Scientist: The target is the molybdopterin synthase sulfur carrier subunit: MSINVLFFARYSEAVGWDSLEVEGDFATVEDLRKTLAADPGFEVLNETSLMCARNQELCNLDEPLQAGDEVAFFPPVTGG
The starting nanobody is: DVQLVESGGGLVQPGGSLRLSCAASESDFSLYNMAWYRQGPGEQRELVAVIKSDGDPEYADSVKGRFTISRDNAKNMVYLLMSNLRPEDTAVYYCNRFLGGPWGQGTQVTVSS

Predicted starting complex, target first:
Amino acid sequence: MSINVLFFARYSEAVGWDSLEVEGDFATVEDLRKTLAADPGFEVLNETSLMCARNQELCNLDEPLQAGDEVAFFPPVTGG
Amino acid sequence: DVQLVESGGGLVQPGGSLRLSCAASESDFSLYNMAWYRQGPGEQRELVAVIKSDGDPEYADSVKGRFTISRDNAKNMVYLLMSNLRPEDTAVYYCNRFLGGPWGQGTQVTVSS
């Protein structure tokens, strides 16, 4: 399946990509995260504070994926 | 049995161009998405460009507009045309399957005046 992955804030700066299309067999957002985090340059995705969204809706890492989904990874926003 | 041999690196002045080549021994090469990575001095390896099995390319922000990835499935080759090179492009460049596979020896690119 193909997933469109977006990176925001310092994650975008750390990986060097605003977006990236990723192909693979991903049952959940965690499967996608784990696969990317193992690739060189994507280690920031191993942060325990990592947040994610599927199709513009906040989700947990166990969120199921379908082909063509959009998944965003981003750090938490610090309150004021 | 999978072998990835990078070539075409060298010393070049800022603003110059180089074309890197990657020969793959994989019989199913045309089925894989391929990528170029690089590792600069004292840095971690990073993804530079991806080319899909159908030829659709994607690029890291730092090289967009300057680098062109391409492939020749009949010859099992991947290329990286690097233009307008900068000192920060100095690195060992590696090709690989995107998201996996063994690493080759790489090819050194040095951009220096």

Colleague: All structures and binding effects here are predicted by computation rather than measured.

Scientist: Numbering sequentially along the nanobody, how does glutamate 58 to lysine fare with glycine 100 to alanine?

Colleague: That mutant underperforms badly in silico. In the parent, CDR2's Glu58 rests against target Trp17 and Leu20 and hydrogen-bonds to the backbone of target Glu21, while CDR3's Gly100 grazes target Asp39. The mutant has no reliable pose, and neither mutation can be singled out.

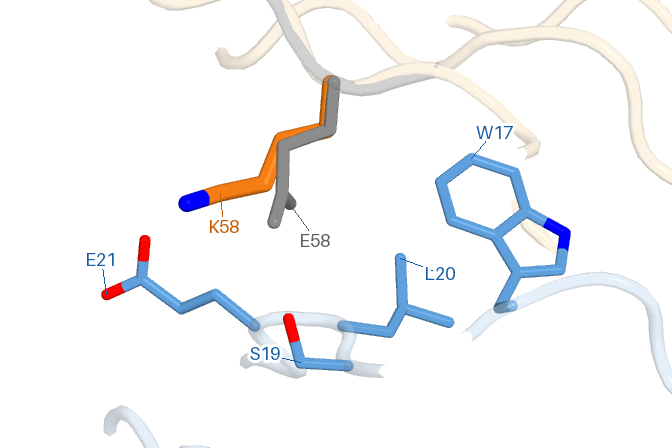
Glutamate 58 to lysine, overlaid on the parent's pose near target Trp17, Leu20 and Glu21, with the old side chain gray, the new orange and the target blue. Only one of the repeated predictions is pictured each time, with dashes for its possible hydrogen bonds; some don't hold up in repeat predictions, and the text doesn't count them.

Scientist: What about glutamate 58 to aspartate with leucine 99 to valine?

Colleague: It underperforms heavily in silico, with no dependable pose. The parent's Leu99, in CDR3, packs against target Thr35 and Asp39. Both replacements are shorter, so lost reach is a possible cause.

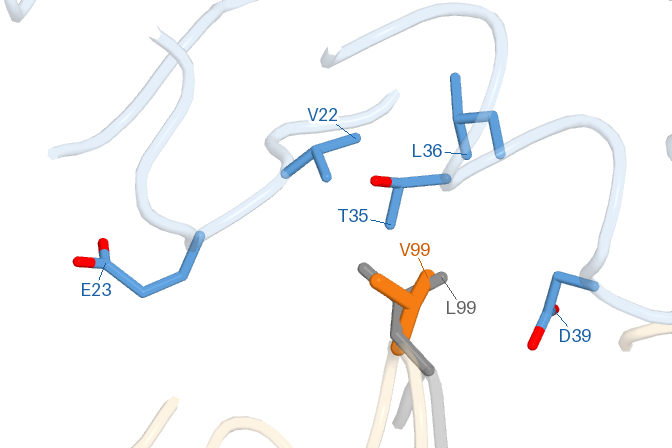
Leucine 99 to valine near target Thr35, Leu36 and Asp39.

Scientist: And valine 50 to tyrosine with tyrosine 59 to methionine, both in CDR2?

Colleague: In silico, the pair underperforms by a wide margin. Tyr50 packs against target Trp17 and Leu20, which valine only brushed, and hydrogen-bonds to the Glu21 backbone. Met59, like tyrosine, hardly meets the target. Nanobody Glu58 loses its backbone bond and Leu20 contact, and Asn33 its bond to target Glu23, so the new ring may displace useful interactions.

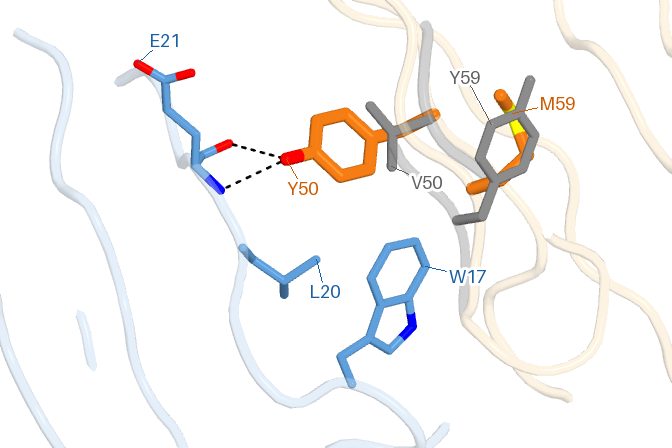
Valine 50 to tyrosine and tyrosine 59 to methionine, with target Trp17, Leu20 and Glu21.

Scientist: How does lysine 52 to tryptophan do?

Colleague: It greatly underperforms in silico. Lys52, in CDR2, forms a salt bridge with target Glu21 and a hydrogen bond to its backbone. Tryptophan lies along Glu21, Val22 and Glu23 but makes neither bond. This acidic strand seems to prefer positive charge to extra surface.

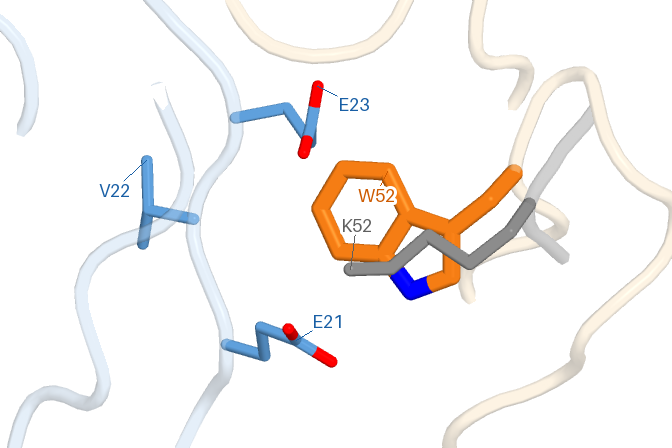
Lysine 52 to tryptophan beside target Glu21, Val22 and Glu23.

Scientist: Tyrosine 59 to tryptophan, together with glycine 100 to alanine?

Colleague: This mutant underperforms severely in silico and has no credible pose. Both original residues only skim the target, at Trp17 and Asp39 respectively, so their contacts don't explain it.

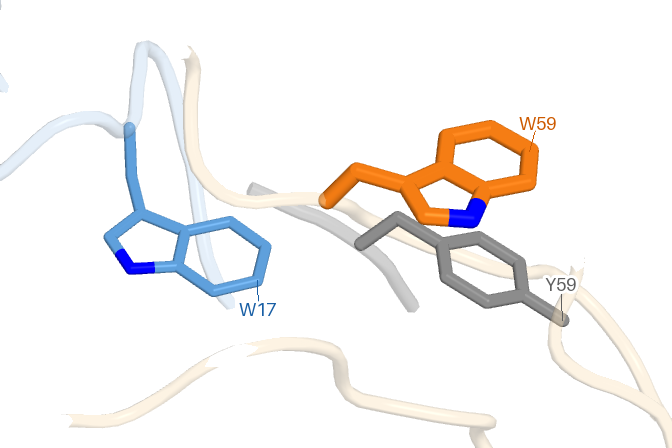
Tyrosine 59 to tryptophan near target Trp17.

Scientist: What does leucine 99 to glutamine do?

Colleague: It underperforms the parent in silico. Glutamine keeps the contact with target Thr35 but loses Asp39. A polar amide probably fits this patch less well than leucine's branched hydrocarbon.

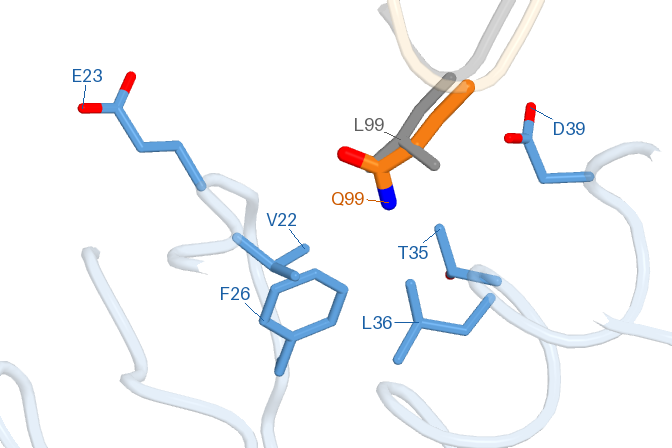
Leucine 99 to glutamine near target Thr35, Leu36 and Asp39.

Scientist: And leucine 31 to serine with asparagine 33 to aspartate, in CDR1?

Colleague: The mutant outperforms in silico and becomes the parent, carrying both mutations forward. Position 31 has no stable target contact before or after, and Asp33 only grazes target Glu23, to which asparagine hydrogen-bonded. The contacts don't account for the gain, and neither mutation can claim it alone.

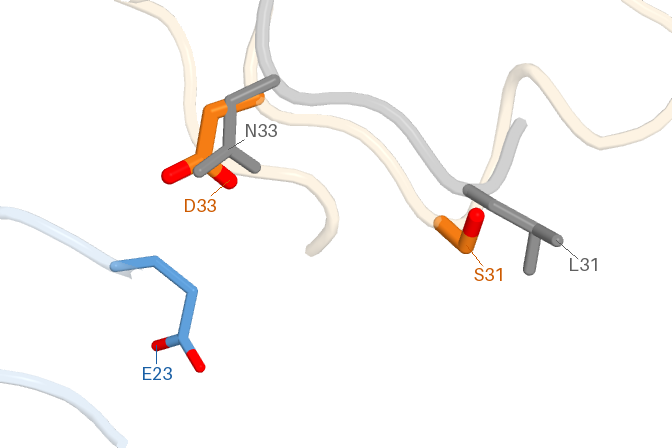
Asparagine 33 to aspartate and leucine 31 to serine, with target Glu23.

Scientist: How about valine 50 to tryptophan with tyrosine 59 to glycine?

Colleague: It underperforms the new parent drastically in silico, with no trustworthy pose. Both original residues lightly touch target Trp17. Tryptophan might crowd that spot, or glycine might loosen the nanobody's strand.

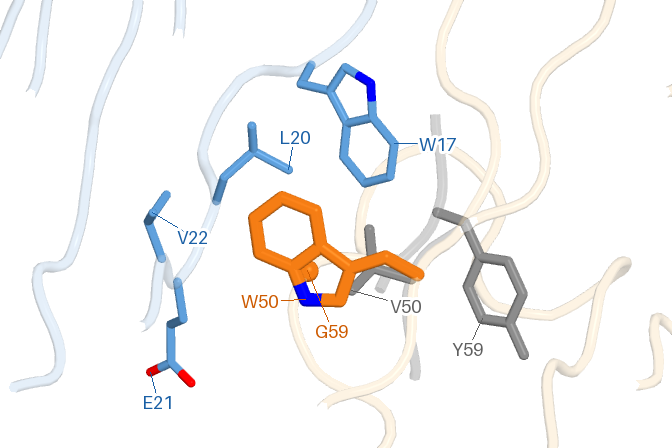
Valine 50 to tryptophan and tyrosine 59 to glycine, with target Trp17, Leu20 and Glu21.

Scientist: Glutamate 58 to histidine?

Colleague: In silico, that underperforms. The parent's glutamate packs against target Trp17, Leu20 and Glu21 and bonds to the Glu21 backbone, whereas histidine merely brushes Trp17. Removing the negative charge near Glu21 apparently doesn't repay those losses.

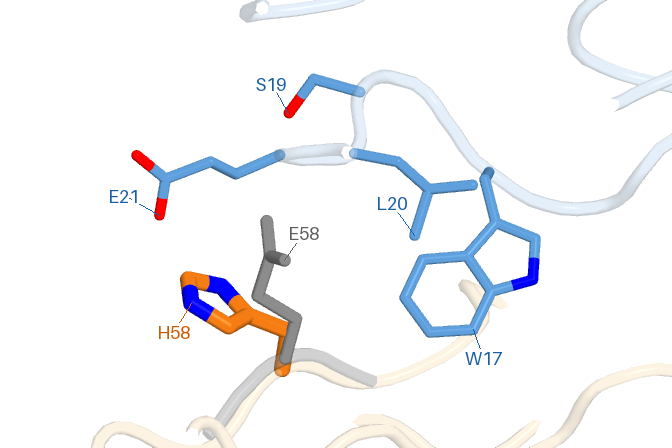
Glutamate 58 to histidine near target Trp17, Leu20 and Glu21.

Scientist: What happens with glutamate 58 to proline plus leucine 99 to glutamine?

Colleague: The pair underperforms sharply in silico, and no convincing pose emerges. Gln99 was already unfavorable in the earlier parent. Proline cannot reproduce glutamate's side-chain bond to target Glu21 and may also distort the nanobody's backbone.

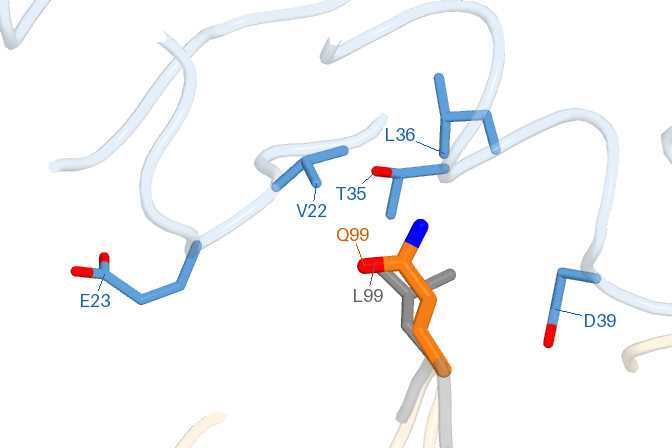
Leucine 99 to glutamine beside target Thr35, Leu36 and Asp39.

Scientist: And leucine 99 to phenylalanine?

Colleague: It underperforms by a long way in silico. In this parent, leucine contacts target Thr35, Leu36 and Asp39. Phenylalanine keeps all three and adds Val22, so lost contacts aren't the explanation. The ring may be too bulky to sit comfortably against the helix.

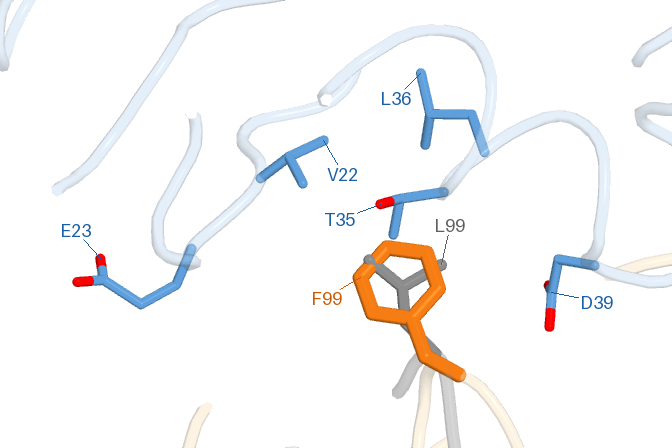
Leucine 99 to phenylalanine near target Val22, Thr35, Leu36 and Asp39.

Scientist: How does glutamate 58 to phenylalanine compare?

Colleague: That mutant heavily underperforms in silico. The ring packs against target Trp17 but gives up Leu20, Glu21 and the backbone hydrogen bond. As with histidine, a ring seems a poor substitute for a flexible polar chain.

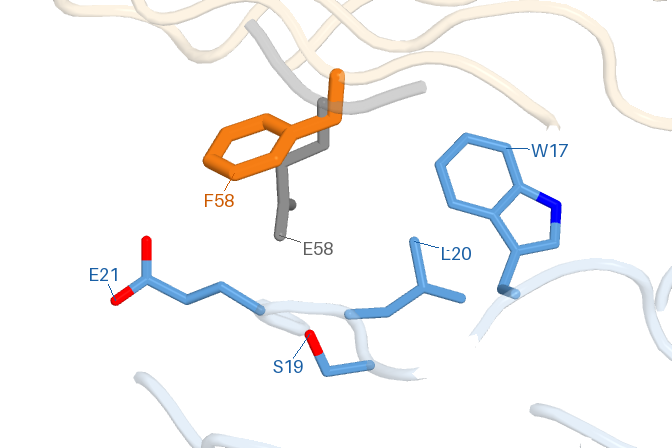
Glutamate 58 to phenylalanine near target Trp17, Leu20 and Glu21.

Scientist: Phenylalanine 98 to arginine with leucine 99 to tyrosine?

Colleague: Together they underperform badly in silico. Position 98, in CDR3, trades packing on target Leu20 for a salt bridge with Asp39. Tyr99 retains leucine's contacts and adds target Val22, just as phenylalanine did. Either lost hydrophobic packing or added bulk could be responsible.

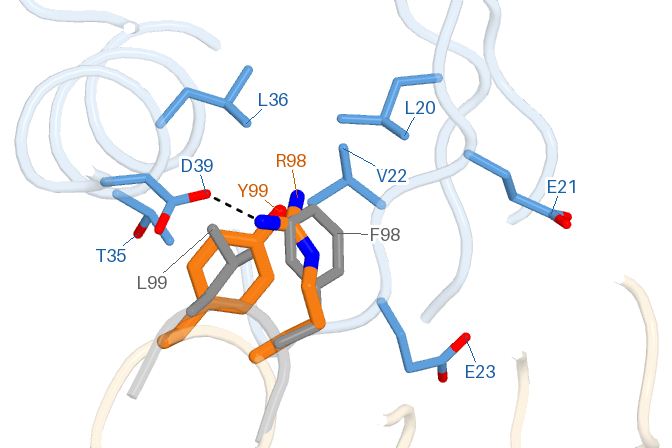
Leucine 99 to tyrosine and phenylalanine 98 to arginine, with target Leu20, Val22, Thr35 and Asp39.

Scientist: What about leucine 99 to histidine?

Colleague: In silico it underperforms severely. Leucine's packing on target Thr35, Leu36 and Asp39 gives way to no reliable pose. Histidine is both polar and ring-shaped, and this site appears to welcome neither property.

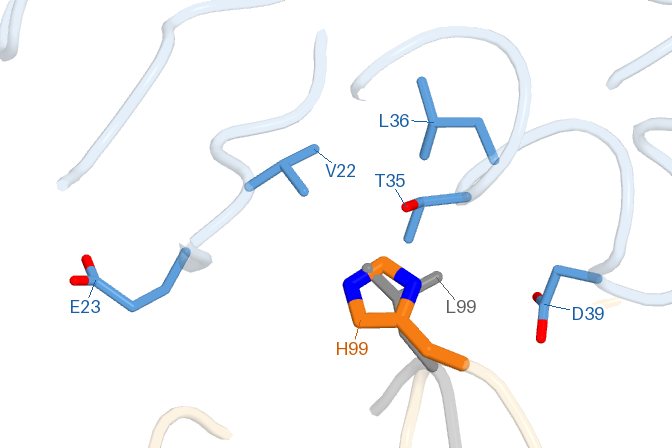
Leucine 99 to histidine near target Thr35, Leu36 and Asp39.

Scientist: And aspartate 33 to histidine with glutamate 58 to isoleucine?

Colleague: This mutant underperforms by a large margin in silico, without a dependable pose. Asp33 only skimmed target Glu23, while isoleucine cannot make glutamate's bond to the Glu21 backbone. That suggests position 58, though the pairing leaves it open.

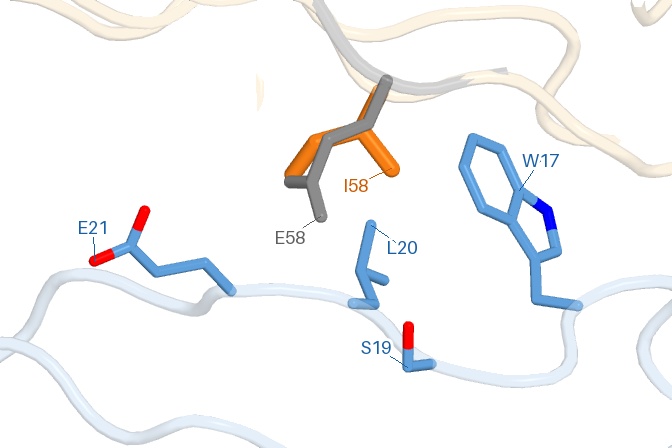
Glutamate 58 to isoleucine, overlaid on the parent's pose near target Trp17, Leu20 and Glu21.

Scientist: How does tyrosine 59 to glutamate fare?

Colleague: It underperforms in silico. Either residue only grazes target Trp17, but neighboring Glu58 loses its contact with target Leu20 and its bond to the Glu21 backbone. Tyr59 may help hold that neighbor in place.

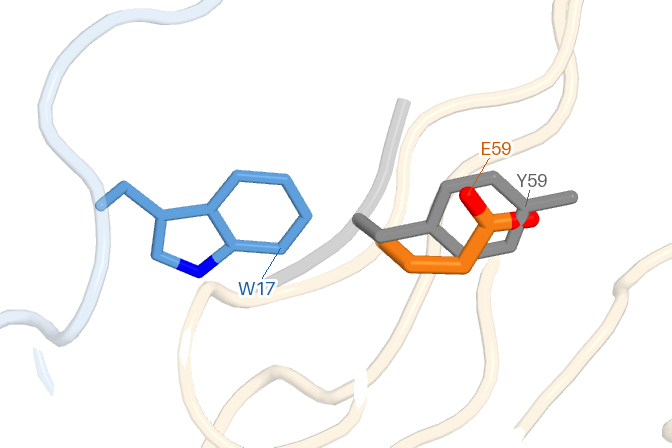
Tyrosine 59 to glutamate near target Trp17.

Scientist: And glutamate 58 to glutamine?

Colleague: This one outperforms in silico and becomes the parent. Glutamine no longer packs against target Leu20, but keeps Trp17, Glu21 and the backbone hydrogen bond, without a negative charge beside Glu21. Nanobody Lys52 meanwhile swaps its own backbone bond for a further salt bridge, to target Glu23. Keeping glutamate's reach while relieving repulsion probably explains the gain.

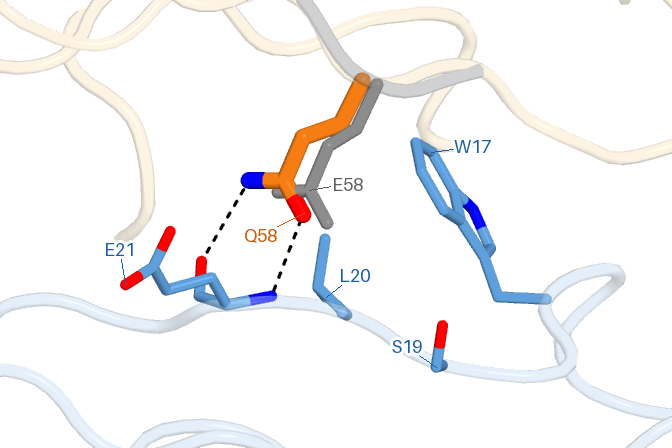
Glutamate 58 to glutamine near target Trp17, Leu20 and Glu21.

Scientist: What about aspartate 33 to asparagine with glutamine 58 to glutamate?

Colleague: Against that parent, it underperforms in silico. Asn33 regains its hydrogen bond to target Glu23 and Glu58 its contact with Leu20, but the like charge beside Glu21 returns. That fits the repulsion idea, although position 33 may contribute.

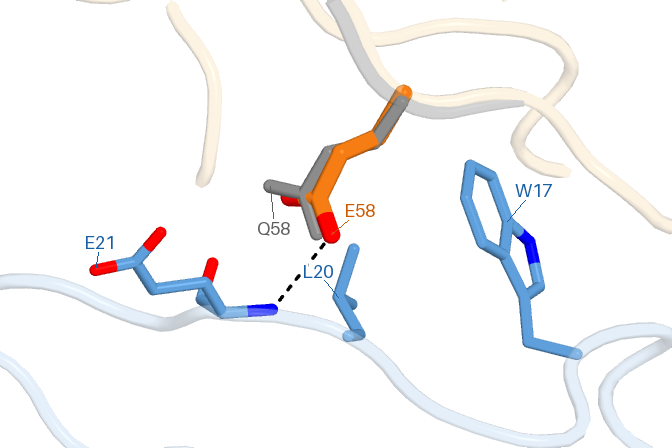
Glutamine 58 to glutamate near target Trp17, Leu20 and Glu21.

Scientist: Which design comes out best overall?

Colleague: The one carrying leucine 31 to serine, asparagine 33 to aspartate and glutamate 58 to glutamine. It outperforms the start in silico, with a confidently predicted interface: DVQLVESGGGLVQPGGSLRLSCAASESDFSSYDMAWYRQGPGEQRELVAVIKSDGDPQYADSVKGRFTISRDNAKNMVYLLMSNLRPEDTAVYYCNRFLGGPWGQGTQVTVSS

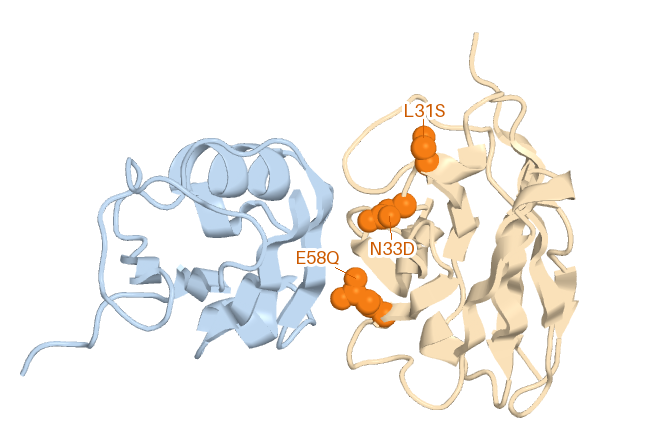
The final complex, with the target pale blue, the nanobody pale orange and side chains that differ from the start as orange spheres.

Scientist: So what does this target want from a binder?

Colleague: Along its acidic strand, the predictions favor a positive Lys52 pairing with target Glu21 and Glu23, and a neutral, flexible Gln58 bonding to the Glu21 backbone. In CDR3, they favor the medium-sized, aliphatic Leu99 against target Thr35 and Asp39, and retain aromatic Phe98 on Leu20 and Val22.

The nanobody's framework carries much of the rest, though no mutant probes it. Tyr37 hydrogen-bonds to target Asp39, Leu47 and Ala60 pack against Trp17, Arg45 and Trp103 rest on Pro40, and Arg45 and Asp61 make backbone bonds to Gly41 and Gly16. Ser31 and Asp33 are favored as a pair, for unclear reasons.

The predictions argue against rings at nanobody positions 52, 58 and 99, polar residues at 99, negative charge at 58 or 59 and, from paired mutations only, bulk at 50. Extra contacts alone are no sign of better predicted binding.